Interviewer: The target is ATP synthase subunit delta from Bacteroidota, possibly just one domain of it: MNNGKISTRYARALLYSAKEKHSEDKVYIDICLLNKAFSDFPELKHAISSPTITDEDKMKLLTTAVGKDANAETLLFIKFIIQKKREDYMPFIGLMYERLYHEEKRIVLSTVTTAVEIPKETASAITSYISKLRNATVELRTKTDSSIIGGFILDIEDNRMDASIKGQLSKLYKYAGH

The starting binder is an antibody Fv: VH: QVQLKESGPGLVAPSQSLSITCTVSGFSLTDYGVNWVRQPPGKGLEWLGMIGRGSMTSYNSALKSRLSISKDNSKSQVFLKMNSLHTDDTARYYCARQDGAKMSYWGQGTTLTVSS VL: DIQMTQSPASLSASVGETVTITCRASGNIFQLLAWYQQKQGKSPQLLVYYAENLADGVPSRFSGSGSGTQYSLKINSLQPEDFGSYYCQHDGIYQTTFGGGTKLEIK

This is the structural model for those sequences.
Amino acid sequence: MNNGKISTRYARALLYSAKEKHSEDKVYIDICLLNKAFSDFPELKHAISSPTITDEDKMKLLTTAVGKDANAETLLFIKFIIQKKREDYMPFIGLMYERLYHEEKRIVLSTVTTAVEIPKETASAITSYISKLRNATVELRTKTDSSIIGGFILDIEDNRMDASIKGQLSKLYKYAGH
Amino acid sequence: QVQLKESGPGLVAPSQSLSITCTVSGFSLTDYGVNWVRQPPGKGLEWLGMIGRGSMTSYNSALKSRLSISKDNSKSQVFLKMNSLHTDDTARYYCARQDGAKMSYWGQGTTLTVSS
Amino acid sequence: DIQMTQSPASLSASVGETVTITCRASGNIFQLLAWYQQKQGKSPQLLVYYAENLADGVPSRFSGSGSGTQYSLKINSLQPEDFGSYYCQHDGIYQTTFGGGTKLEIK
């Protein structure tokens, strides 16, 4: 049996249920925190799969990973997955929920890399530019990399624009001054 | 060998309460959840509720106000309580072990008749 | 809550025939569906889980299929032991729902 296929089924079911309750946005925030925790702490995967860790302790680990502001729907889902002995799928369920949520909400993930931190006004202008270009909601992440001396690198989903010309960044900044 | 066995009162008057016990062997209630399912004579299966391996419960929304599921892990027993019985509650009552998204092992069932 | 509509309610067939039983969900259930067989006077027995996977010991003449809201159980070359009732079951995250059942009788 394909574990990725099963995890995708649970992720789709969770998104569908959360949408009916109008909590899919809040569940998304929680799931992103959980996904980051699995990425940052590989031992978390091992712990939740361990037969020697109690359900109560697995729940505490996952609740800690989601954080203090976890939505009740997210916590209920985690409890049911553990109670039904399906916690092994949890990491991939989280990844698939994030992807399905982006598809449902038409969110375009973008990253801009610059040599120095850009002003929030410039980040907003880049977000607006990409949003108009793609006719979509944009999640912009900023990254500072001093190894690029000038200009910027813009990643829009799987496409990369490497413009190391300082004039390109100044043009974007001037647009953000609207 | 995985086994589940239901036991109950057999005959109960309307408006009273039902208590049915599911005794399990061959597995631990700390490892698996248990479902309750009923079947009226000549009719289909109706899910009543579940208790998980960590004691979390969930119930059929139409019956939730009348149902309570509990367990004693040390005695390997799961308990179904239903209040305010009607003649429509006449059925065979099963317990079944939850295995992921499915119920792989079922008890024989026990018949409850609700009659004056 | 998801409702499961199973058809036909009753079906007559002869040994050797092939039959198909269907189950329709009121909303997408993402192949979180099982099929059970219940012989008269006996407890249900698992046949299929996750829509398409045969349970251990189930003959290969049984097969499950479907996606979205439409699911089917197919029984090829019926044997005398296949007569009885069949139920689909959606295992939702928070609720479980059975179909109304199909009684398969010998013609």

Where do they meet?

Designer: On a mostly helical surface. The light chain (LC) covers target residues from M1 to Y16, the heavy chain (HC) reaches D55 and E87, and both meet the stretch around F80 and K84. Binder residues carry HC or LC, numbered sequentially along each chain; the rest are the target's. All structures and outcomes here are computed, not measured.

Interviewer: LC G92 hydrogen-bonds to K84 through its backbone. Would LC G92P strengthen binding?

Designer: No, predicted binding weakens, and no reliable pose emerges. Proline lacks a backbone NH and restricts the loop's shape, either of which could disturb that bond.

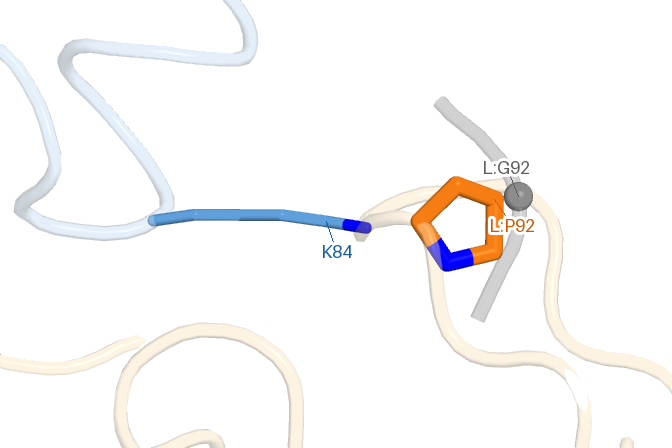
LC G92P overlaid on the earlier pose near K84, with the old side chain gray, the new one orange and target residues blue. Here and below, any dashes link polar atoms that lie close in one sampled model; only those that persist from model to model count as bonds in the text.

Interviewer: HC A101 grazes Y10. Does HC A101W loosen the hold?

Designer: Yes, the modelled hold is reduced, and the placement becomes uncertain. Tryptophan is probably too bulky here.

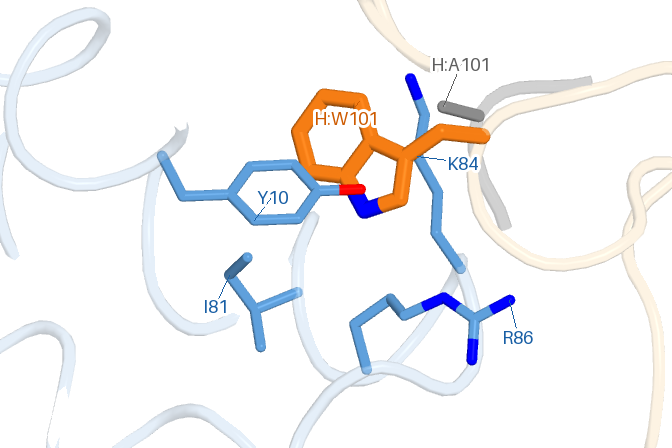
HC A101W overlaid on the earlier pose, with Y10, I81, K84 and R86.

Interviewer: HC M50 rests against K84. Is HC M50S beneficial?

Designer: No, it is predicted to be detrimental, with no dependable pose. Serine may be too short to replace methionine's packing.

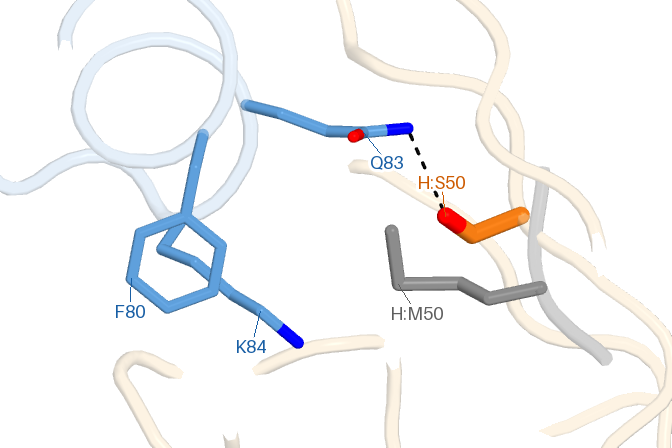
HC M50S with F80, Q83 and K84.

Interviewer: LC Y94 lies against L76, F77 and F80. Would LC Y94H outcompete the starting design?

Designer: Yes, by a wide predicted margin, so it becomes the best design so far. The histidine hydrogen-bonds to E73. Elsewhere, HC M50 shifts from K84 to Q83, and the backbones of HC R53 and HC S55 bond to D55 and E56, while HC G54 loses its bond to Q83 and HC M56 leaves F80. The smaller polar ring may let the whole interface settle differently.

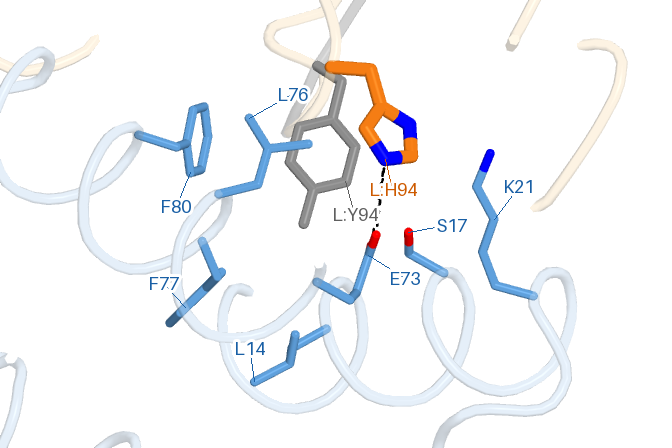
LC Y94H with E73, L76, F77 and F80.

Interviewer: HC R53 forms salt bridges with D55 and E87 and bonds to the I82 backbone, though it sits near positive K58 and K85. With HC R53N added, would binding get stronger?

Designer: No, it is expected to weaken sharply, and the model finds no convincing pose. Asparagine is short and neutral, so those salt bridges cannot form.

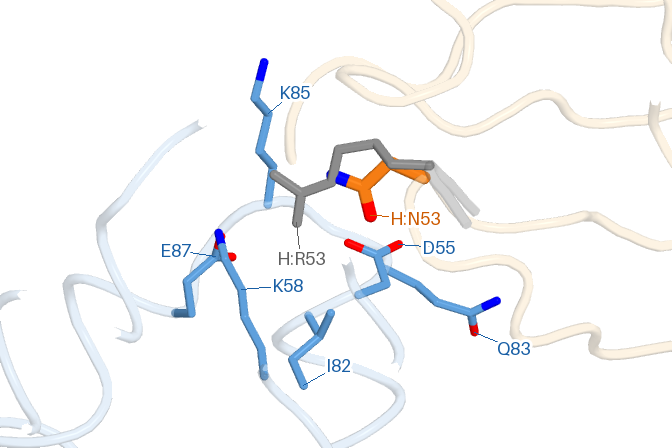
HC R53N overlaid on the earlier pose, with D55, I82 and E87.

Interviewer: LC D91 pairs with K84 and touches F80. Does LC D91T reduce the hold?

Designer: Yes, greatly, in the prediction, and no pose is trustworthy. Losing the negative partner for K84 is the likely cause.

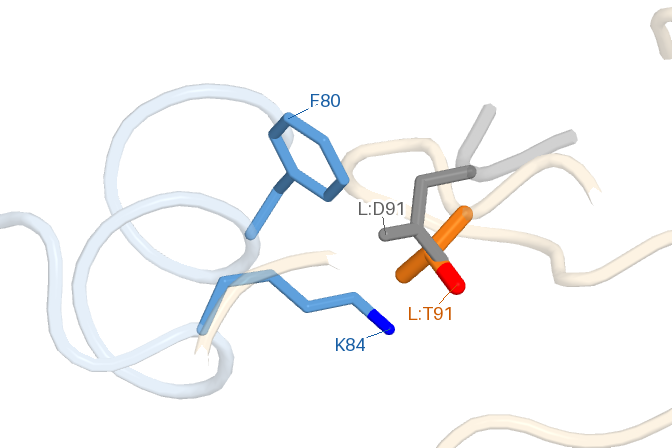
LC D91T overlaid on the earlier pose, with F80 and K84.

Interviewer: LC G27 only brushes Y16. Does LC G27N help engagement?

Designer: No, the computed effect is strongly detrimental. The asparagine meets Y16 and bonds to E20, and HC Q98 reaches K84, while HC M56 loses a backbone bond to E56. These contacts don't explain so large a drop.

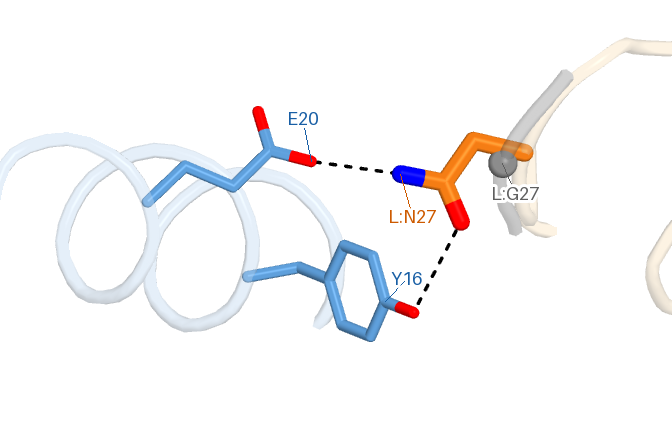
LC G27N with Y16 and E20.

Interviewer: Back to HC R53, between D55 and E87. Would HC R53I beat the best design so far?

Designer: No, it is predicted to lose heavily, without a credible pose. Polar and hydrophobic replacements both fall short, suggesting that arginine's charge and reach matter.

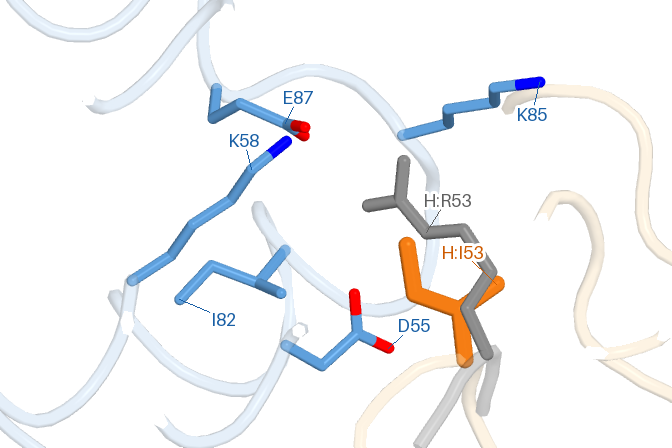
HC R53I overlaid on the earlier pose, with D55, K58, K85 and E87.

Interviewer: HC G52 has only faint contact with D55 and Q83. Would binding improve with HC G52N?

Designer: No, predicted binding falls steeply, and the pose is unresolved. A side chain may crowd this loop or distort its turn.

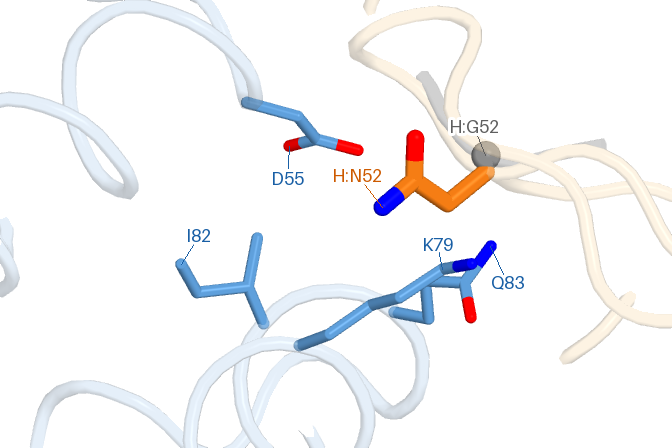
HC G52N overlaid on the earlier pose, with D55 and Q83.

Interviewer: HC M56 nestles against M59, K79 and Q83, with backbone bonds to E56 and Q83. Does HC M56K weaken the grip?

Designer: Yes, the modelled grip is much weaker, with no settled placement. Lysine probably brings an unwelcome charge to a packed spot beside K79.

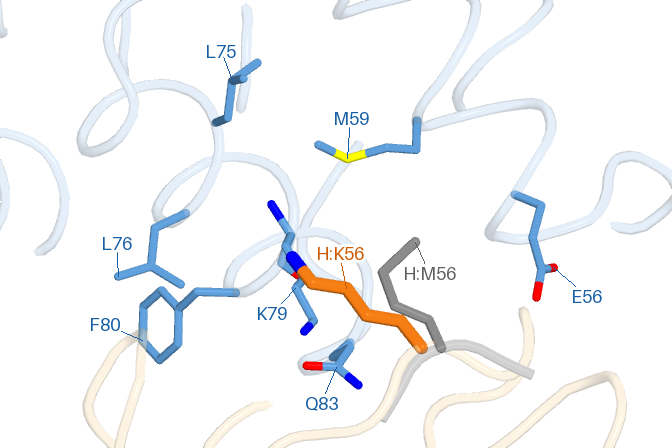
HC M56K overlaid on the earlier pose, with E56, M59, K79 and Q83.

Interviewer: LC Q31 touches and hydrogen-bonds to R9. Can LC Q31E be considered beneficial?

Designer: Yes, it is predicted to help, and it joins LC Y94H in the best design so far. Glutamate keeps the packing and forms a salt bridge with R9. LC E52 also pairs with K5 and LC H94 packs against E73, though LC Y50 loses its backbone bond to R9. A similarly shaped acid seems to suit this positive patch.

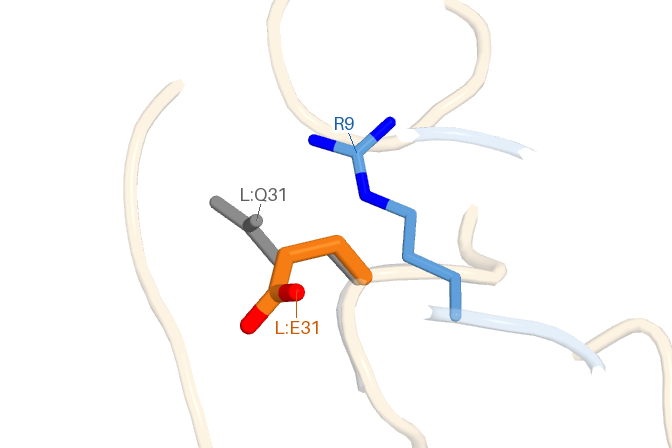
LC Q31E with R9.

Interviewer: HC S55 bonds to E56 through both backbone and side chain. Would HC S55G come out ahead?

Designer: No, it is expected to lose. Glycine keeps no stable target contact, HC R53 loses its backbone bond to D55, and LC H94 stops packing against E73. The serine hydroxyl probably steadies this loop.

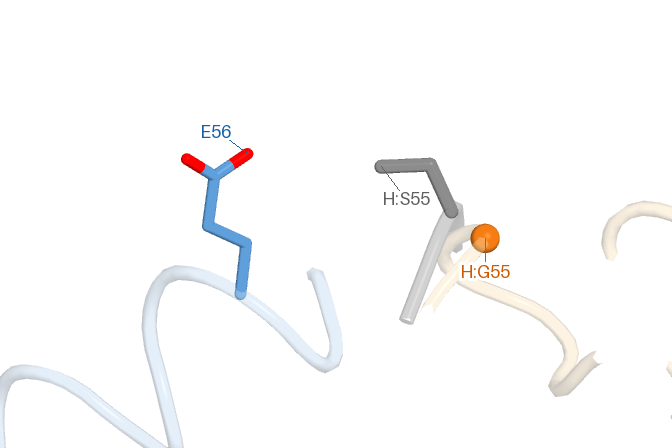
HC S55G with E56.

Interviewer: LC L32 sits against Y10. If the binder carried LC L32A, would it bind more strongly?

Designer: No, far more weakly, by the prediction. The alanine just skims L76, and packing disappears between LC E31 and R9, LC Y50 and I6, and HC M56 and K79. That suggests the binder shifts without leucine's bulk.

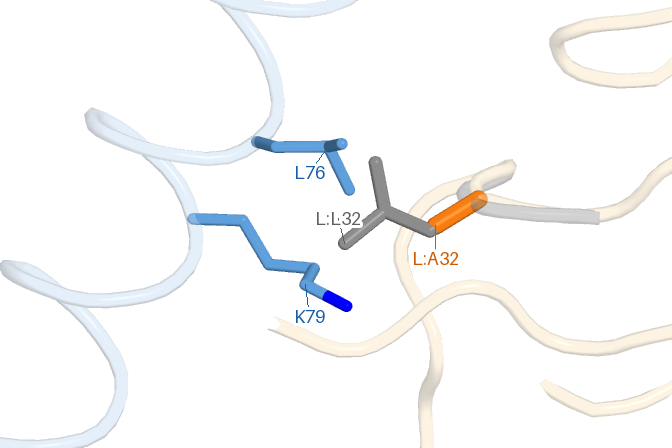
LC L32A with L76 and K79, the earlier binder overlaid on the new pose.

Interviewer: LC N28 leans on Y16. Does LC N28L reduce the hold?

Designer: No, the computed hold is about the same, so the step isn't kept. Leucine also packs there and adds a backbone bond to Y16. This position seems to tolerate either side chain.

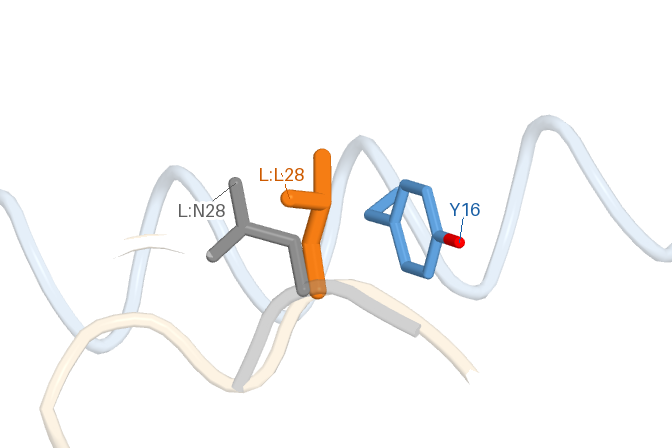
LC N28L with Y16.

Interviewer: HC G100 lightly touches K84, K85 and R86. Is HC G100R beneficial?

Designer: No, it is predicted to be inconsequential, and glycine stays. Arginine forms a salt bridge with D88 and backbone-mediated bonds with K84, K85 and R86. However, LC I93 leaves L76 and LC H94 loses its packing against E73, so gains and losses may cancel.

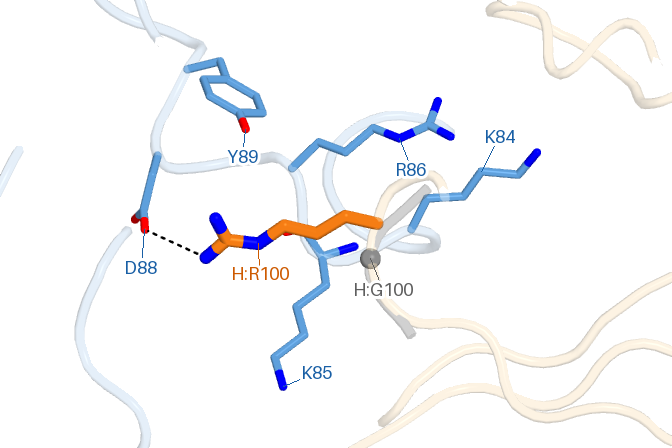
HC G100R with K84, K85, R86 and D88.

Interviewer: HC D31 hardly reaches K85. Would HC D31Q outcompete the best design so far?

Designer: Plausibly not; they look evenly matched in the model, so aspartate stays. The new bond to K85 comes from the backbone, which may explain why the side chain matters little.

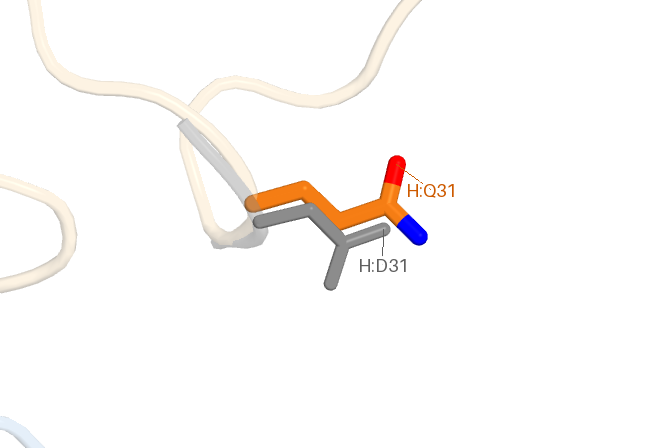
HC D31Q, with no target residue close enough to be drawn.

Interviewer: Which design is best overall?

Designer: The one carrying LC Y94H and LC Q31E, with a confidently modelled interface and far better predicted binding than the start: VH: QVQLKESGPGLVAPSQSLSITCTVSGFSLTDYGVNWVRQPPGKGLEWLGMIGRGSMTSYNSALKSRLSISKDNSKSQVFLKMNSLHTDDTARYYCARQDGAKMSYWGQGTTLTVSS VL: DIQMTQSPASLSASVGETVTITCRASGNIFELLAWYQQKQGKSPQLLVYYAENLADGVPSRFSGSGSGTQYSLKINSLQPEDFGSYYCQHDGIHQTTFGGGTKLEIK

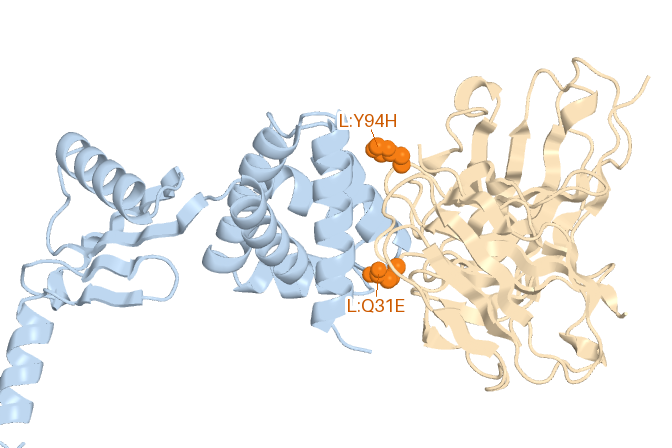
The final complex, with the target pale blue, the binder pale orange and the changed side chains as orange spheres.

Interviewer: What does this target want from a binder?

Designer: The predictions favor matched charges: arginine at HC 53 for D55 and E87, aspartate at LC 91 for K84, and glutamate at LC 31 for R9. They favor histidine at LC 94 facing E73 and serine at HC 55 facing E56. Hydrophobic packing comes from leucine at LC 32 against Y10 and methionines at HC 50 and HC 56, against Q83 and M59 respectively.

They disfavor trimming those packing residues, lysine at HC 56, tryptophan at HC 101, and replacing the glycines at HC 52 and LC 27 with asparagine or at LC 92 with proline. Extra contacts at LC 28, HC 31 and HC 100 bring no predicted gain.